Biochemist: The target is the bacterial putative methyltransferase YcgJ: MFVKYVRERTDLFDGRPKRLLHVAPESHIAAILKGVPNIDYLSADLDSPHAMVKMDITQIEFPDNSFDIIYCSHVLEHVTEDRQAMREFRRVLKSDGWAILQVPITADITDEDPSVTDPDERLKRFGQHDHVRRYGPDYADRLAESGFDVTVDDWGSQLSPATVKKYGIAPEELIYFCRKG

The starting minibinder is: MTQAEKRELYEALFFKLAPKLIAQGDDELLFEAFGNYPNYEYDPEIPIPDEDLAKAIAVERKMQ

Structural biologist: All the structures and outcomes here are computed predictions, untested by experiment.

Biochemist: The first candidate carries F31Y and Y37I, in the binder's second helix. Phe31 rests on target Met1 and Tyr167, and Tyr37 on target His28. How does it compare with the start?

Structural biologist: It probably outperforms it, and becomes the running best. Tyr31 lies against target Val3 and Tyr167, while Ile37 still meets His28. Keeping a ring at 31 may preserve the packing, but neither edit can take the credit alone.

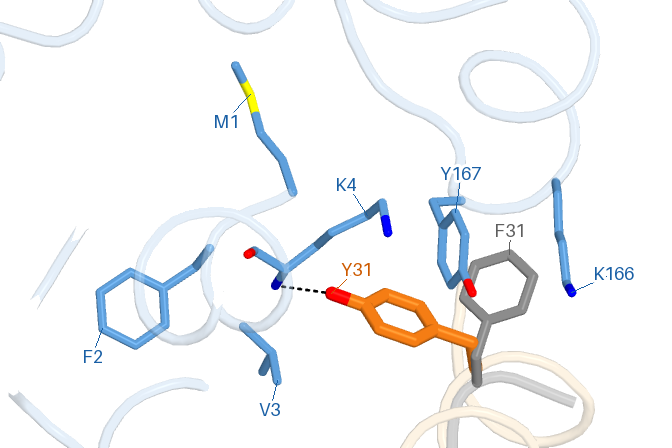
F31Y near target Met1, Val3 and Tyr167, with the old side chain gray, the new one orange and target residues blue. Only one of the repeated predictions is pictured each time, with dashes for its possible hydrogen bonds; the discussion ignores those that don't recur across predictions.

Biochemist: Next are P38W and Y42Q, where both old residues touch target His28. Is binding up, down or flat?

Structural biologist: Down, by prediction. Trp38 still reaches His28, but Gln42 finds no stable partner. Binder Glu41 loses its hydrogen bonds to the backbone of target Ser27 and His28, which may outweigh binder Pro19's new contact with target Ala31.

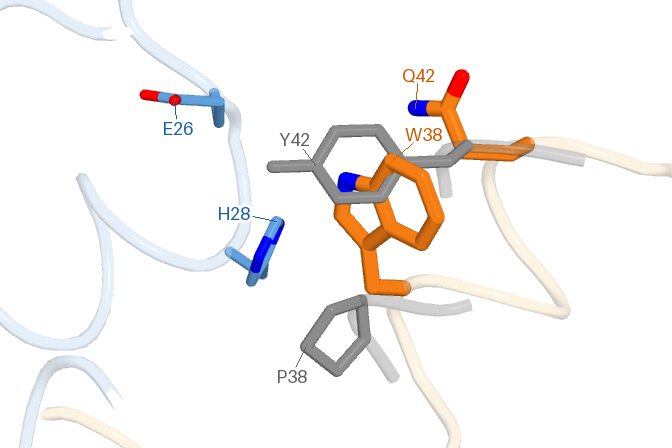
P38W and Y42Q beside target Glu26 and His28.

Biochemist: In the first helix, binder Ala18 only grazes target Ala31. If A18L were built, would it beat the running best?

Structural biologist: Probably not; it would fall far short. No reliable bound arrangement emerges, perhaps because the helix lies too close to the target here to fit leucine.

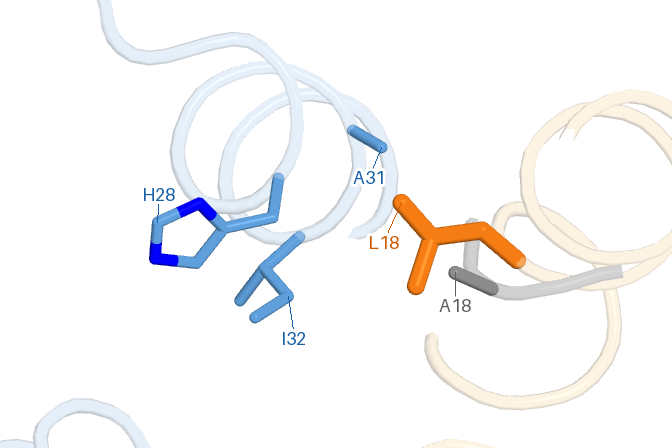
A18L laid onto the earlier design's pose, near target His28, Ala31 and Ile32.

Biochemist: Binder Phe14 sits against target His28 and Ala31. Does the design bind better with F14L?

Structural biologist: Yes, predicted binding is better, so Leu14 is carried forward. It keeps both contacts and adds target Ser27. Binder Glu11 now hydrogen-bonds to Ser27, and binder Phe15 reaches target Ala30 and Lys34. A few contacts go, including binder Glu28's hydrogen bond to target Tyr167, but the smaller side chain seems to let the first helix settle more snugly.

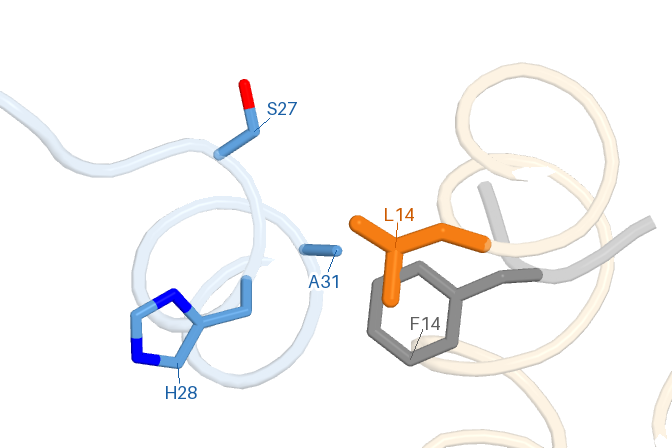
F14L against target Ser27, His28 and Ala31.

Biochemist: Binder Leu30 just brushes target Val3 and Ile32. Is my colleague right that L30I would bind more poorly than the running best?

Structural biologist: The predictions agree, by a wide margin. Ile30 makes no lasting contact, although binder Tyr31 gains a hydrogen bond to the backbone of target Lys4. Isoleucine's branch near the backbone may suit this helix poorly; the contacts alone don't explain such a drop.

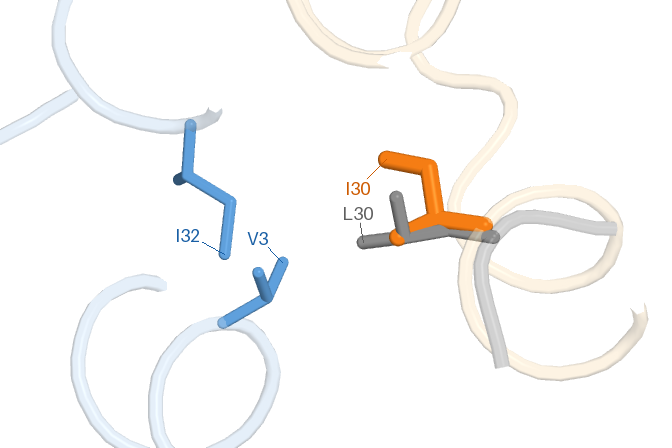
L30I near target Val3 and Ile32.

Biochemist: Now take L14E with A23P. Leu14 covers target Ser27, His28 and Ala31, while Ala23 skims target Gly35. Will this candidate bind worse?

Structural biologist: Yes, far worse in the model, with no dependable placement. Glutamate could be burying a charge, and proline could distort the first helix; either might suffice.

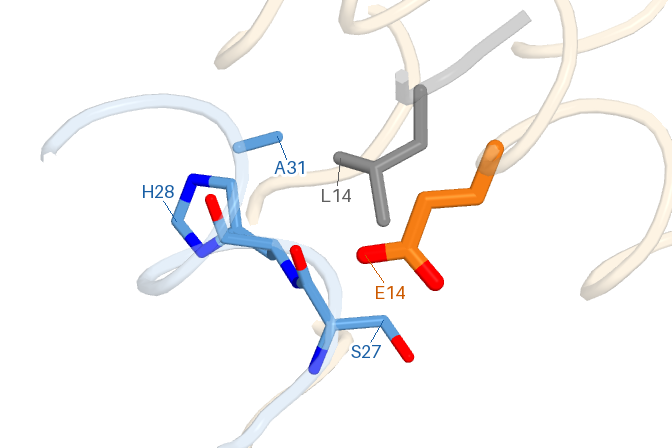
L14E beside target Ser27, His28 and Ala31.

Biochemist: Binder Ile22 nestles among target Val3, Phe13, Ile32 and Gly35, and its backbone hydrogen-bonds to target Arg7. Evaluate I22M against the running best.

Structural biologist: It probably underperforms badly, and its position on the target is uncertain. Methionine is also hydrophobic, so I infer that this pocket favors isoleucine's compact, branched shape.

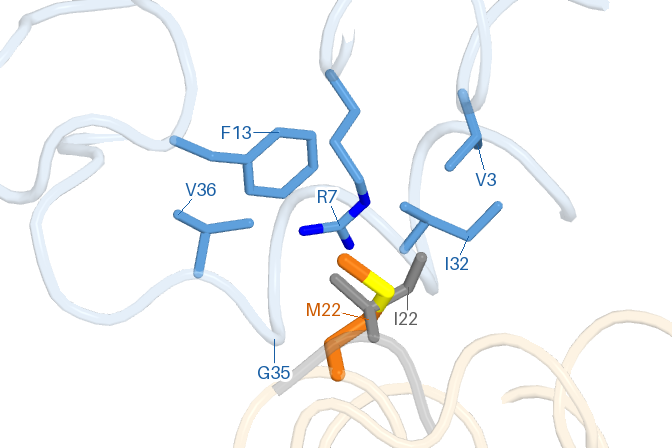
I22M among target Val3, Arg7, Phe13, Ile32, Gly35 and Val36.

Biochemist: Consider E28R with E41Q. Binder Glu28 forms a salt bridge with target Lys166 and touches Tyr167. Binder Glu41 lies against target Glu26 and hydrogen-bonds to Ser27 and His28, including their backbone. Up, down or flat?

Structural biologist: Sharply down, as computed, without a convincing complex. Arginine would face a like charge at target Lys166, and glutamine would remove a carboxylate well suited to accepting backbone hydrogen bonds. Their shares can't be separated.

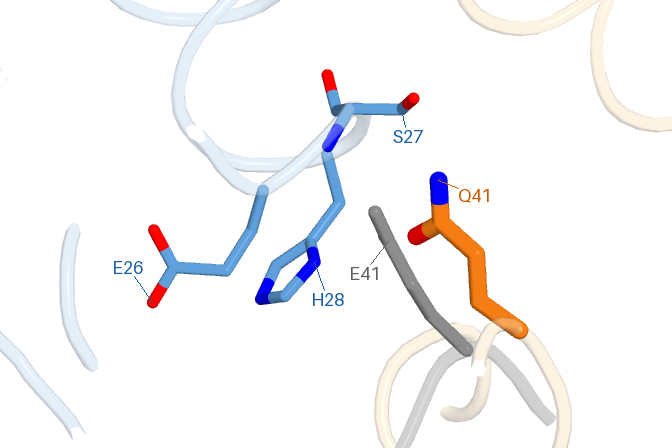
E41Q laid onto the earlier design's pose, by target Glu26, Ser27 and His28.

Biochemist: D27F comes with E41R. Binder Asp27 makes a salt bridge to target Arg7, and Glu41 holds target Ser27 and His28. Would this beat the running best?

Structural biologist: Probably not; it would trail far behind. The model can't place it with confidence. Phenylalanine cannot form that salt bridge, and arginine's side chain donates hydrogen bonds where glutamate's accepts them, so both are suspect.

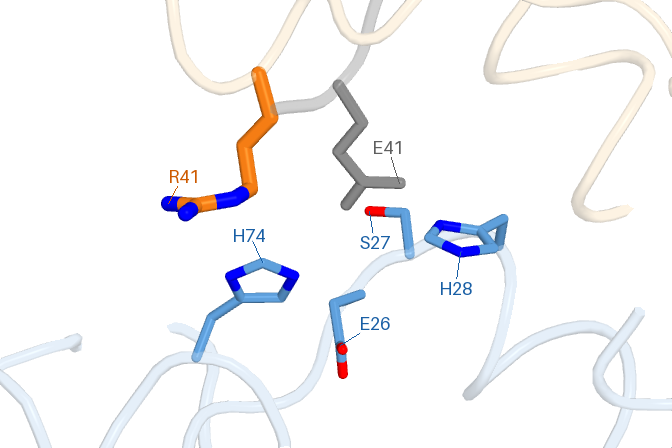
E41R laid onto the earlier design's pose, near target Glu26, Ser27, His28 and His74.

Biochemist: Does binding improve with E41P alone, replacing that same partner of target Ser27 and His28?

Structural biologist: No, it is predicted to be much worse, with no trustworthy pose. Proline can't supply those hydrogen bonds and may bend the helix too. Every replacement at 41 so far removes the carboxylate, which suggests it matters.

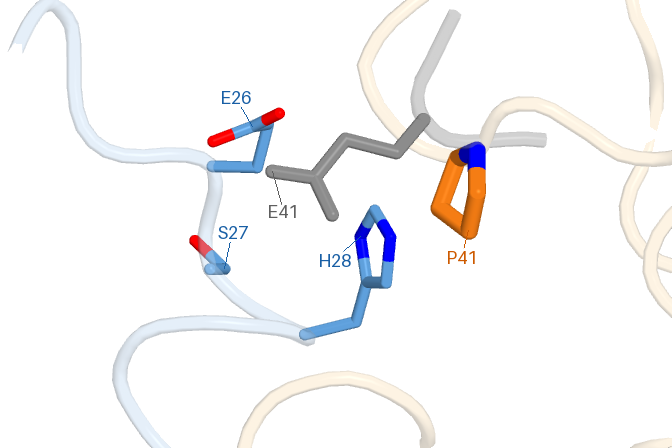
E41P laid onto the earlier design's pose, by target Glu26, Ser27 and His28.

Biochemist: Binder Glu28 pairs with target Lys166, and both it and binder Tyr31 touch target Tyr167. My colleague expects E28P with Y31R to weaken binding. Do you agree?

Structural biologist: Yes, the predicted loss is large, and no clear binding mode appears. Like arginine earlier, proline at 28 gives up the salt bridge, while Arg31 trades a ring for positive charge near target Lys166. Either could be responsible.

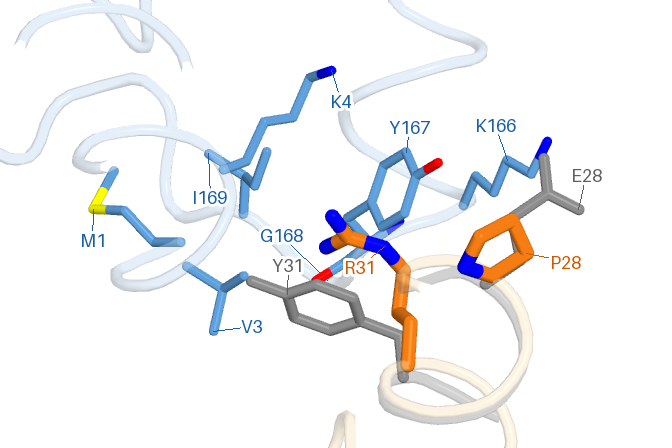
Y31R and E28P laid onto the earlier design's pose, near target Val3, Lys166 and Tyr167.

Biochemist: Next is L14F with K20L. Leu14 contacts target Ser27, His28 and Ala31; Lys20 has no regular partner on the target. Is this going to bind worse?

Structural biologist: Yes, much worse by prediction, with the docking unresolved. Reversing F14L probably costs something, but earlier designs dock with Phe14, so losing a polar residue at 20 may contribute. Contacts don't show how.

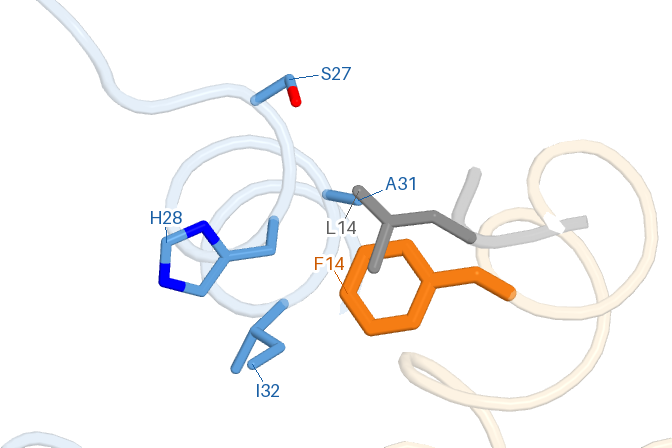
L14F near target Ser27, His28, Ala31 and Ile32.

Biochemist: In the running best, binder Pro38 touches target His28, while binder Tyr42 hydrogen-bonds to target Glu26 and lies against His28 and His74. How do P38I and Y42W compare?

Structural biologist: Together they probably underperform by a long way, yielding no credible complex. Tryptophan lacks tyrosine's hydroxyl, and isoleucine may alter the local backbone. As with P38W and Y42Q, I can't single out either position.

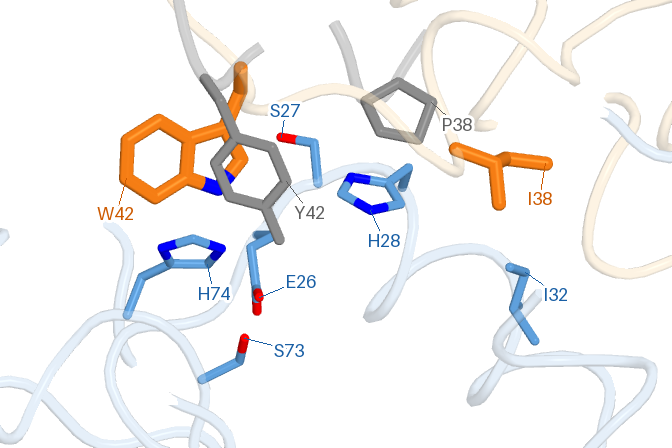
Y42W and P38I laid onto the earlier design's pose, around target Glu26, His28 and His74.

Biochemist: Now L14F comes with F15H. Leu14 meets target Ser27, His28 and Ala31, and Phe15 spans target Ser27, Ala30, Ala31 and Lys34. Up, down or flat?

Structural biologist: Down, in the prediction. His15 hydrogen-bonds to target Ser27 but covers less surface, and Phe14 touches only His28 and Ala31. Binder Glu11 loses its bond to Ser27, and binder Ala18 and Pro19 leave target Ala31. Possibly the bulkier Phe14 props the helix away.

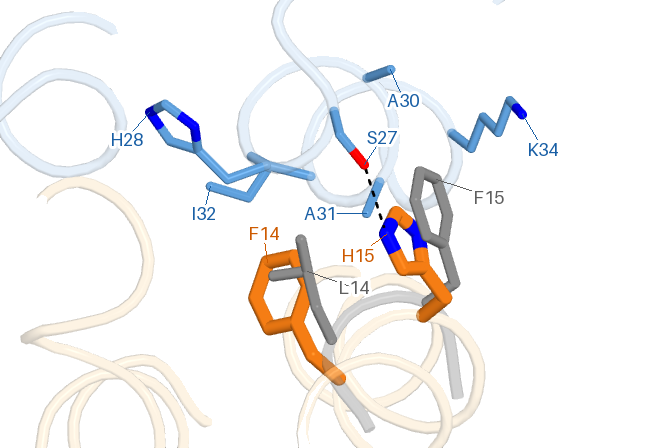
F15H and L14F near target Ser27, His28, Ala30, Ala31 and Lys34.

Biochemist: Take F15H with I37Y. Phe15 covers that same patch from target Ser27 to Lys34, and Ile37 touches target His28. Would this beat the running best?

Structural biologist: Most likely, yes, and both edits are kept. His15 hydrogen-bonds to target Ser27 and touches Ala31, while the restored Tyr37 rests on His28. Histidine may suit this spot by offering both a ring and a polar partner for serine, though neither edit is isolated. The previous candidate also has His15, so its setback may stem from Phe14 or the missing Tyr37.

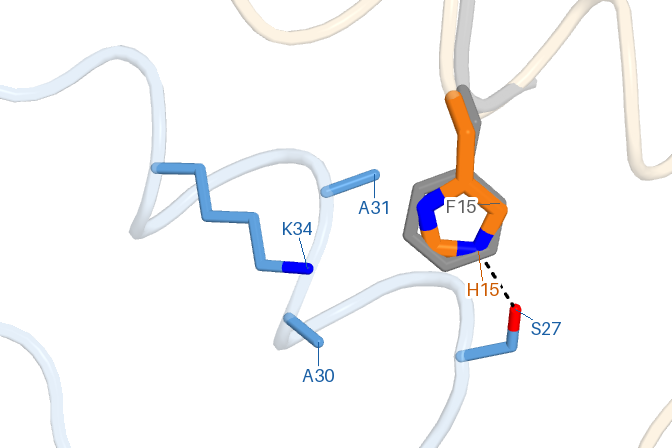
F15H beside target Ser27, Ala30, Ala31 and Lys34.

Biochemist: Which design is best overall?

Structural biologist: That last candidate, with F14L, F15H and F31Y relative to the start: MTQAEKRELYEALLHKLAPKLIAQGDDELLYEAFGNYPNYEYDPEIPIPDEDLAKAIAVERKMQ

It is predicted to bind far better than the starting design, with a confidently modelled interface.

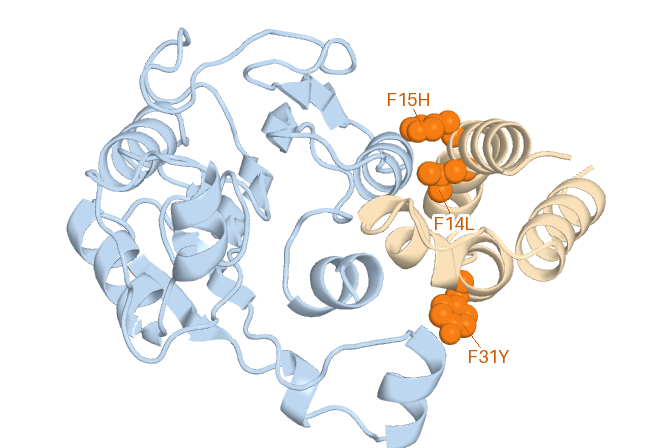
The final complex, with the target pale blue, the binder pale orange and side chains that differ from the start as orange spheres.

Biochemist: What does this target want from a binder?

Structural biologist: The predictions favor a close hydrophobic fit flanked by polar anchors. On the binder's first helix, that means leucine at 14 and a small alanine at 18 against target Ala31, with Ile22 in the pocket around target Val3, Phe13 and Ile32. Binder Glu11 and His15 supply hydrogen bonds to target Ser27.

On the second helix, they favor acids at 27 and 28 for target Arg7 and Lys166, Leu30 beside target Val3, and an aromatic ring at 31 against target Tyr167. Binder Glu41 grips the backbone of target Ser27 and His28, and binder Tyr37, Pro38 and Tyr42 gather around that histidine. Several of these preferences rest only on paired edits.

The predictions argue against extra bulk at 14 or 18, new prolines in the helices, removing or reversing those acidic charges, and even conservative swaps such as I22M and L30I.